A methionine sits beside an aspartate in one loop of our target, a response regulatory domain-containing protein from Pseudomonadota, offering grease and charge side by side. The binder is a nanobody, numbered sequentially like the target. Every structure and outcome here is a computer prediction, untested by experiment.

Target: MRILLVDDDPFMLSMLADMLEDLGQLNVRSESDARQALLVLPQYRPDLLVCDLSMPEMDGIEFLRKAADSHFGGTVALLSGMDAGIRQAAETLARAHGLTLLGTIAKPATPAALAELLTQAAARRAG

Starting nanobody: DVQLVESGGGLVQPGGSLRLSCAASESISSLTLVAWYRQGPGEQRELVAVIFRSGYTYYADSVKGRFTISRDNAKNMVYLLMSNLRPEDTAVYYCNRNYNAPWGQGTQVTVSS

The nanobody's CDR1, CDR3 and framework gather around that pair, the target's M82 and D83. CDR2 stretches from the loop holding target D59 to the helices holding I61 and L93. Mutations are always in the binder.

We begin with Y56I in CDR2. The tyrosine lies against target I61, R65 and H97, hydrogen bonding to R65. Assuming the binder acquires Y56I, the complex is predicted to be about as stable as before. Isoleucine touches target I61 and L93, perhaps making up in hydrophobic contact for the lost bond. We keep the starting design.

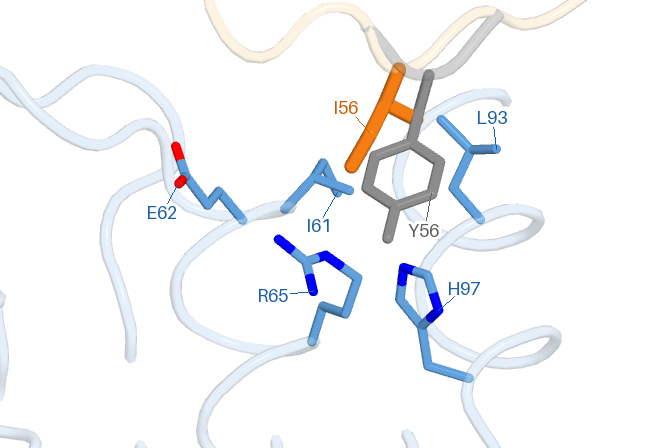
Y56I near target I61, R65, L93 and H97, with the old side chain gray, the new one orange and the target's residues blue. Here and below, any dashes link polar atoms that lie close in one sampled model; some don't hold up in repeat predictions, and the text doesn't count them.

Next is T32L in CDR1, where threonine rests on target S54 and M82. If we introduce T32L, the model shows roughly steady binding. Leucine also reaches target L53, but binder L33 loses M82 and binder F52 loses A90, so the changes may cancel. Threonine stays.

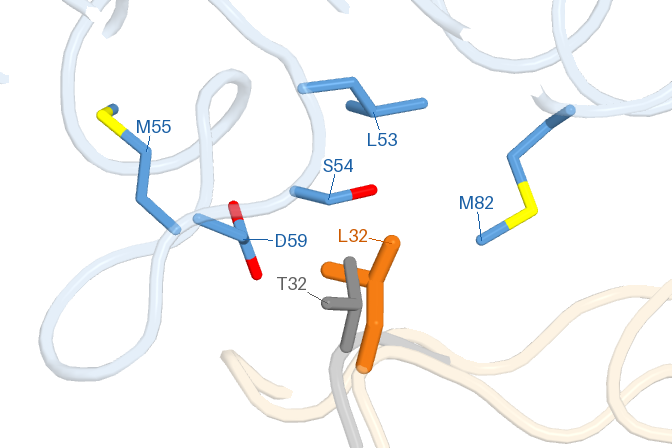
T32L beside target L53, S54 and M82.

Y58D replaces a CDR2 ring lying on the target's helical A89 and T92. This mutation is expected to lower affinity sharply. The model cannot place the binder reliably, plausibly because a short, charged side chain covers that largely nonpolar surface poorly.

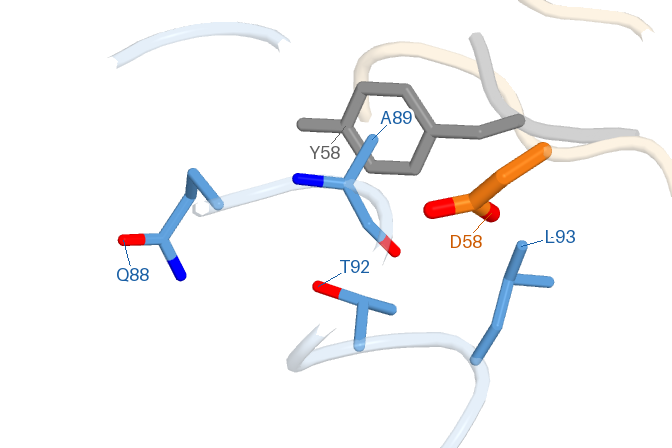
Y58D near target A89, T92 and L93.

S54E, Y58H and N98F arrive together. Binder S54 hydrogen bonds to target D59 and touches E62, Y58 covers target A89 and T92, and N98 in CDR3 touches target M82 and bonds to D83's backbone. Honestly, this mutant looks like a big step backward in the prediction. No convincing complex emerges. Glutamate near the acidic D59 and E62 is one suspect among the three changes.

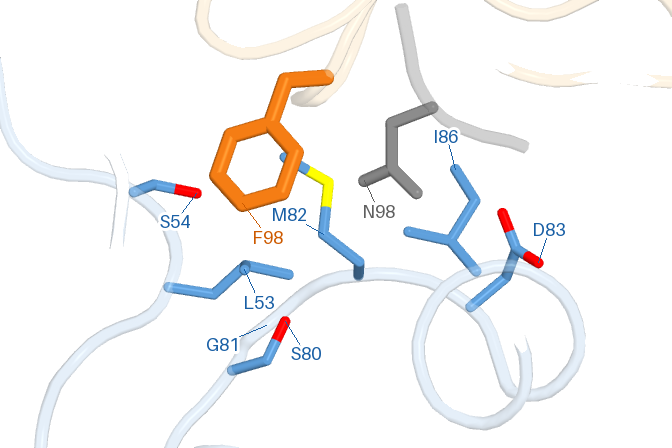
N98F near target G81, M82 and D83, with the variant laid onto the earlier design's pose.

T57Y alters a CDR2 residue that only grazes target L93. With T57Y in place, the target is predicted to be engaged better than by the running best. Tyrosine also merely grazes L93, and binder F52 loses target A90, so the contacts don't explain the gain. T57Y carries forward.

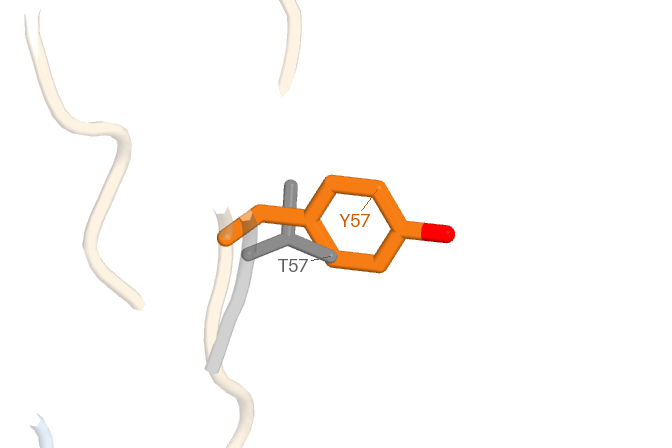
T57Y, with no target residue close enough to be drawn.

F52M changes the CDR2 ring nestled among target L53, D59, I61 and L93. Assuming the binder acquires it, the modelled complex is far less stable. There is no trustworthy structure to inspect, but this version of the loop may depend on a rigid ring here.

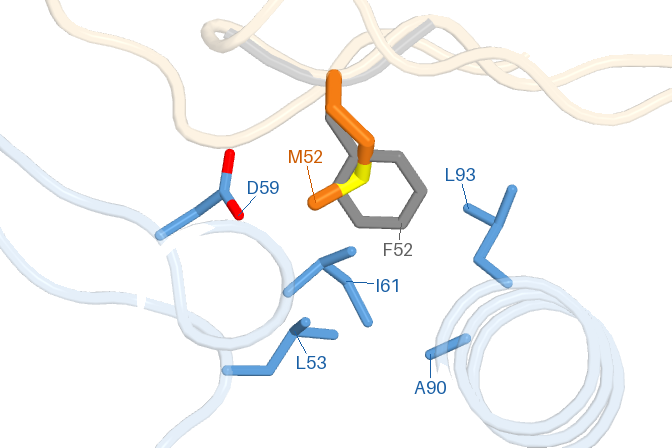
F52M among target L53, D59, I61 and L93.

Y58K returns to the tyrosine over target A89 and T92. If we introduce it, we see much looser predicted binding, with no dependable placement. Both charges have now fared badly here, suggesting that the helix prefers a broad, uncharged partner.

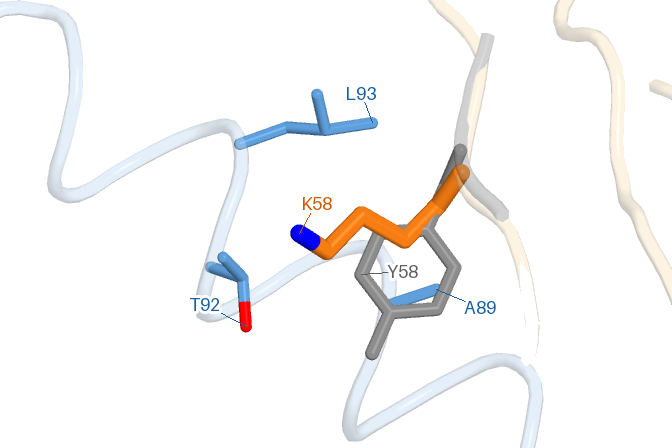
Y58K near target A89, T92 and L93.

The next round combines R53Q, S54L, Y56E and Y58W. Binder R53 bonds to target M55's backbone, S54 meets target D59 and E62, Y56 meets target I61, R65 and H97, and Y58 covers target A89 and T92. The set is expected to raise affinity, and all four carry forward.

Q53 now bonds to target D59's backbone, while L54 keeps a backbone bond to D59 and leans on target M58 and E62. E56 bonds to target H97, despite lying near the like-charged E62, and W58 extends to target L93. Broader nonpolar coverage and new hydrogen bonds may both help, but no mutation can take individual credit.

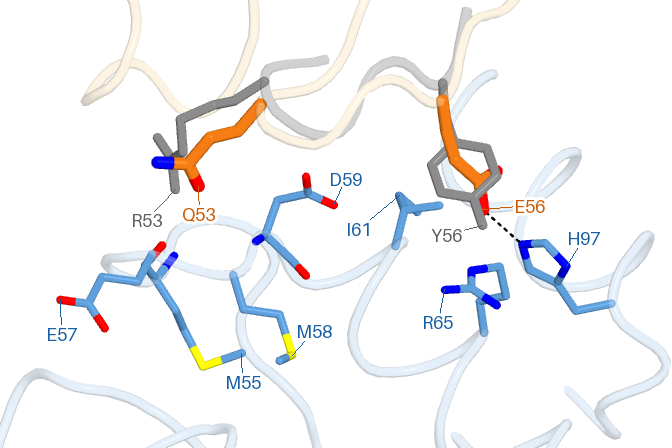
Y56E and R53Q near target M55, D59, I61, R65 and H97.

Now come F52M, N98D and Y99T. Binder F52 sits among target L53, D59, I61, A90 and L93, while N98 and Y99 contact target D83, with N98 also on M82. Honestly, this mutant looks like an improvement in the model, and it becomes the running best.

M52 keeps the ring's partners except A90. T99 adds a side-chain hydrogen bond to target D83, and binder N100 bonds to target G81's backbone, perhaps offsetting D98's negative charge beside D83. F52M fared badly alone, so its effect apparently depends on the surrounding sequence.

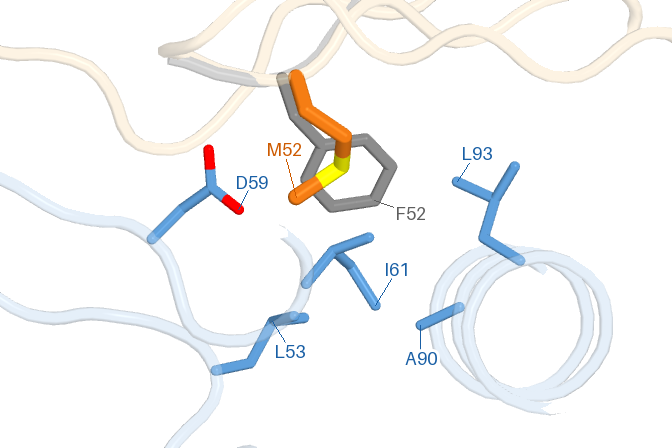
F52M among target L53, D59, I61, A90 and L93.

V50L, L54R and D98A follow. Binder V50 skims target A89, L54 contacts target M58, D59 and E62, and D98 rests on target M82 near D83. With these in place, modelled engagement is worse than for the running best. L50 remains peripheral, R54 forms a salt bridge with target E62, and A98 touches target I86. However, binder T99 loses its backbone bond and packing with D83, which may outweigh the bridge.

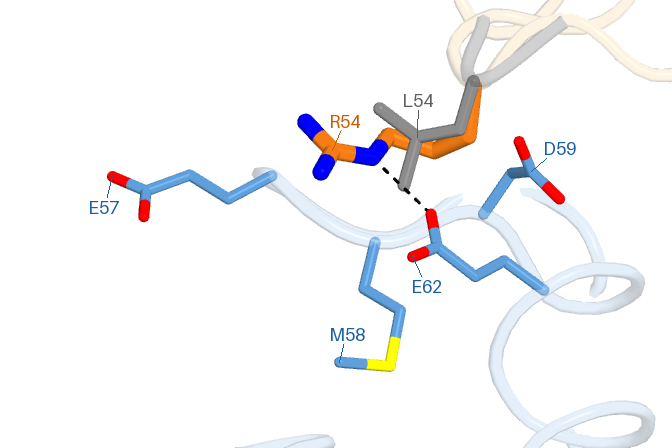
L54R near target M58, D59 and E62.

Next are V50T, L54N and Y57F. Binder V50 and Y57 only brush target A89 and L93 respectively, while L54 lies along target M58, D59 and E62. Assuming the binder acquires all three, the predicted complex is much less stable. Its arrangement is uncertain, leaving the cause unresolved.

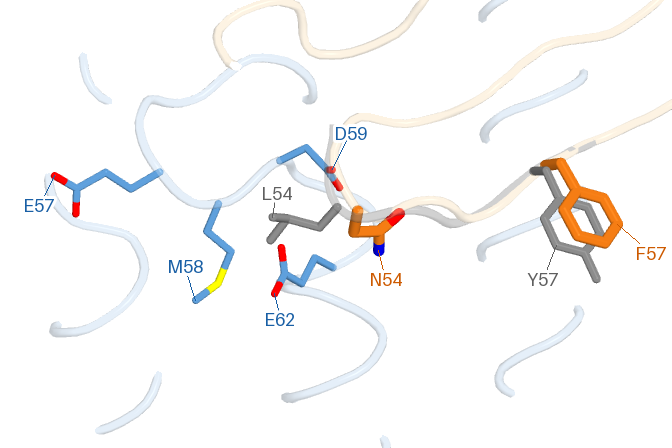
L54N and Y57F, with target M58, D59 and E62.

D98L replaces the aspartate touching target M82 near D83. If we introduce it, computed binding is far looser. Leucine still touches M82 and removes the like-charge pairing, but binder T32 loses target L53 and M82, and Q53 loses packing on target D59. A bulky hydrophobic group here may shift the neighboring loops.

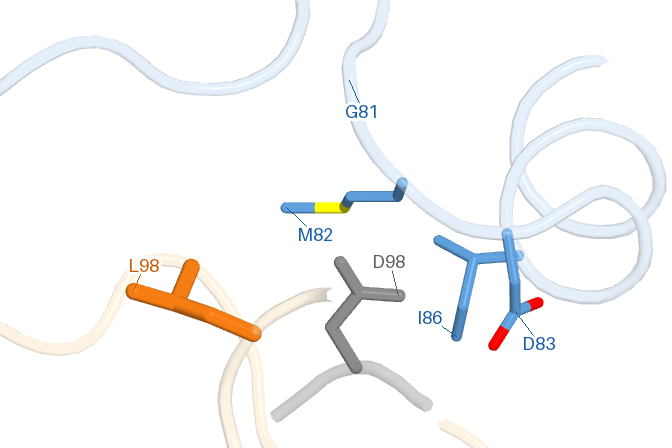
D98L beside target M82, D83 and I86.

T32V, M52F and Q53R come together. Binder T32 touches target L53, S54 and M82, bonding to S54; M52 meets target L53, D59, I61 and L93; and Q53 bonds to target D59's backbone. The trio is expected to lower affinity.

Valine cannot make the S54 bond, V32 and F52 both lose target L53, and R53 switches to target E57's backbone. Binder L54 loses its D59 bond too. A new salt bridge from binder E56 to target R65 apparently cannot compensate.

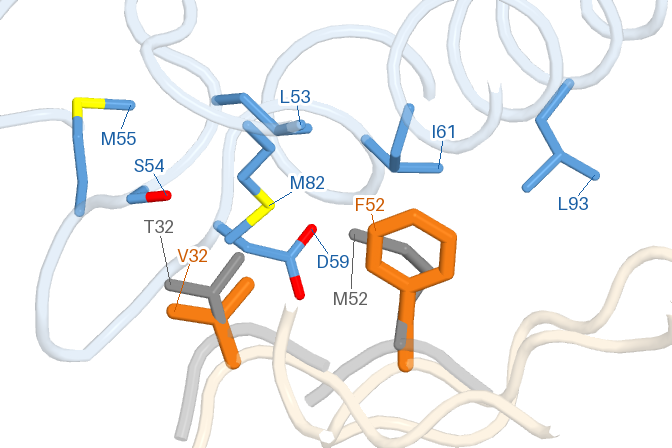
T32V and M52F near target L53, S54, I61 and M82.

Then we try L54F, E56L and W58F. Binder L54 meets target M58, D59 and E62, E56 touches target I61 and bonds to H97, and W58 spans target A89, T92 and L93. Honestly, this mutant looks like a large step backward in the model. No credible binding mode appears, so we cannot assign blame, though an all-hydrophobic set is evidently not enough.

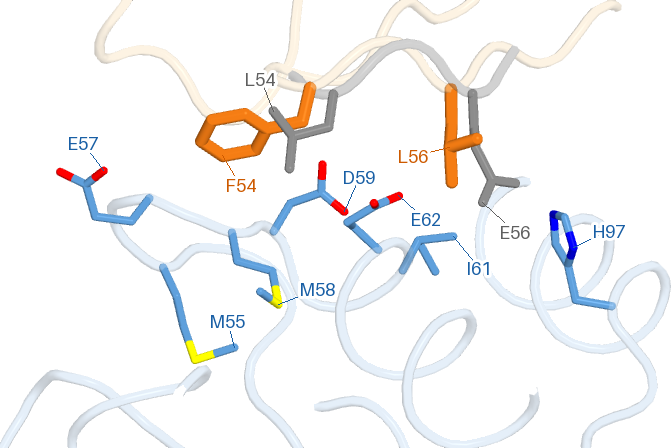
L54F and E56L near target M58, I61, E62 and H97.

T32K swaps out the threonine that bonds to target S54 and touches L53 and M82. With it in place, predicted engagement is far worse than for the running best. Lysine lies on target M55 and P56 instead, and binder M52, Q53 and L54 all lose contacts. It is probably too long and charged for the original niche.

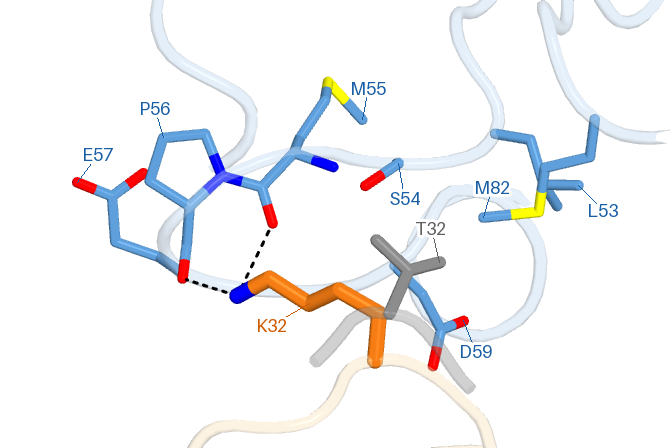
T32K near target S54, M55, P56 and M82.

W58Q, D98W and T99H alter the binder's contacts with the target's A89, T92 and L93 patch, M82, and D83, respectively. Assuming the binder acquires them, the computed complex is far less stable, with no reliable geometry. Losing the ring at 58 and crowding CDR3 are both plausible causes.

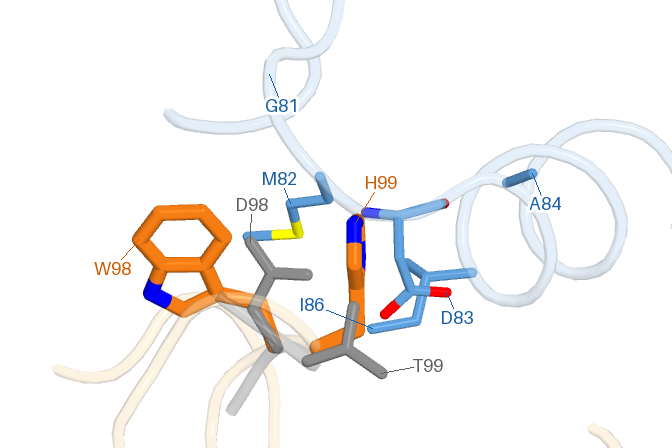
T99H and D98W near target M82 and D83, with the variant laid onto the earlier design's pose.

Next we combine L54S, E56I, D98S and T99Y. Binder L54 and E56 bond to target D59 and H97 respectively, while D98 touches target M82 and T99 bonds to target D83. If we introduce these, we see much looser modelled binding.

Serine 54 bonds to D59 but loses target M58, and I56 trades H97 for target L93. S98 hardly reaches the target, Y99 makes no bond to D83, and binder N100 loses target G81. CDR3's weakened hold may explain part of the drop.

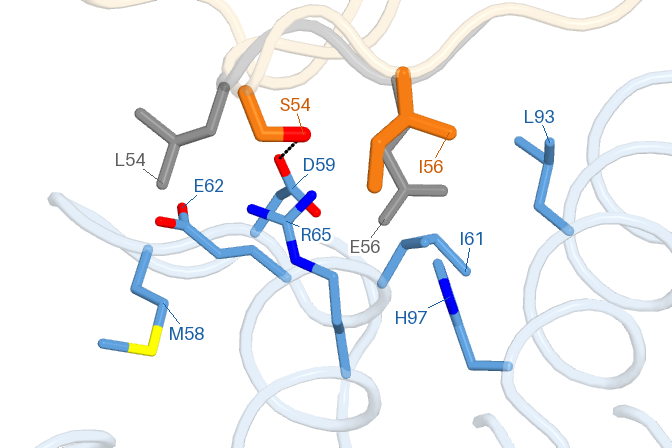
E56I and L54S near target D59, I61, L93 and H97.

Q53R, E56I, W58Y and T99Y make up another round. Binder Q53, E56 and T99 bond to target D59, H97 and D83 respectively, and W58 covers target A89, T92 and L93. The combination is expected to lower affinity greatly.

Y58 covers the same patch, but R53 moves to target P56's backbone, I56 gives up the H97 bond, and Y99 keeps only its backbone bond and packing with D83. Binder T32 and M52 also lose target L53. These losses probably add up.

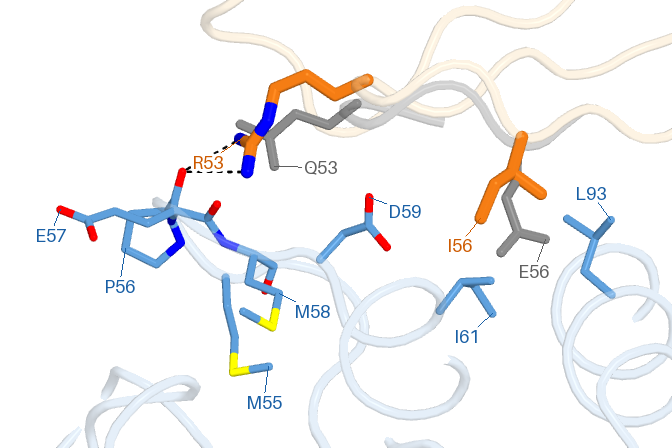
E56I and Q53R near target P56, D59, I61 and L93.

The overall best carries F52M, R53Q, S54L, Y56E, T57Y, Y58W, N98D and Y99T. It has a confidently modelled interface and is predicted to bind far better than the start.

Final nanobody: DVQLVESGGGLVQPGGSLRLSCAASESISSLTLVAWYRQGPGEQRELVAVIMQLGEYWYADSVKGRFTISRDNAKNMVYLLMSNLRPEDTAVYYCNRDTNAPWGQGTQVTVSS

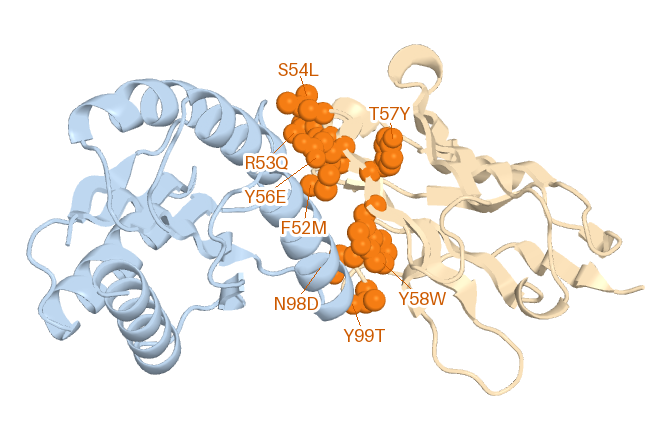
The final complex, with the target pale blue, the binder pale orange and side chains that differ from the start as orange spheres.

So what does this target want? The predictions favor a large aromatic at binder position 58 over target A89, T92 and L93, and a hydrophobic side chain at 52 between target L53, I61 and L93, with methionine suitable only in context. They favor glutamine at 53 and leucine at 54 along the target's D59 loop, and glutamate at 56 reaching H97, although these gained only as a group. Tyrosine at 57 helps for unclear reasons.

Around target M82 and D83, the predictions favor compact polar residues at binder positions 32, 98 and 99, supported by the unchanged L33, Y37 and L47. They argue against charge at 58, lysine at 32, bulky hydrophobics at 98, and chasing salt bridges at the expense of backbone hydrogen bonds to target D59 and D83.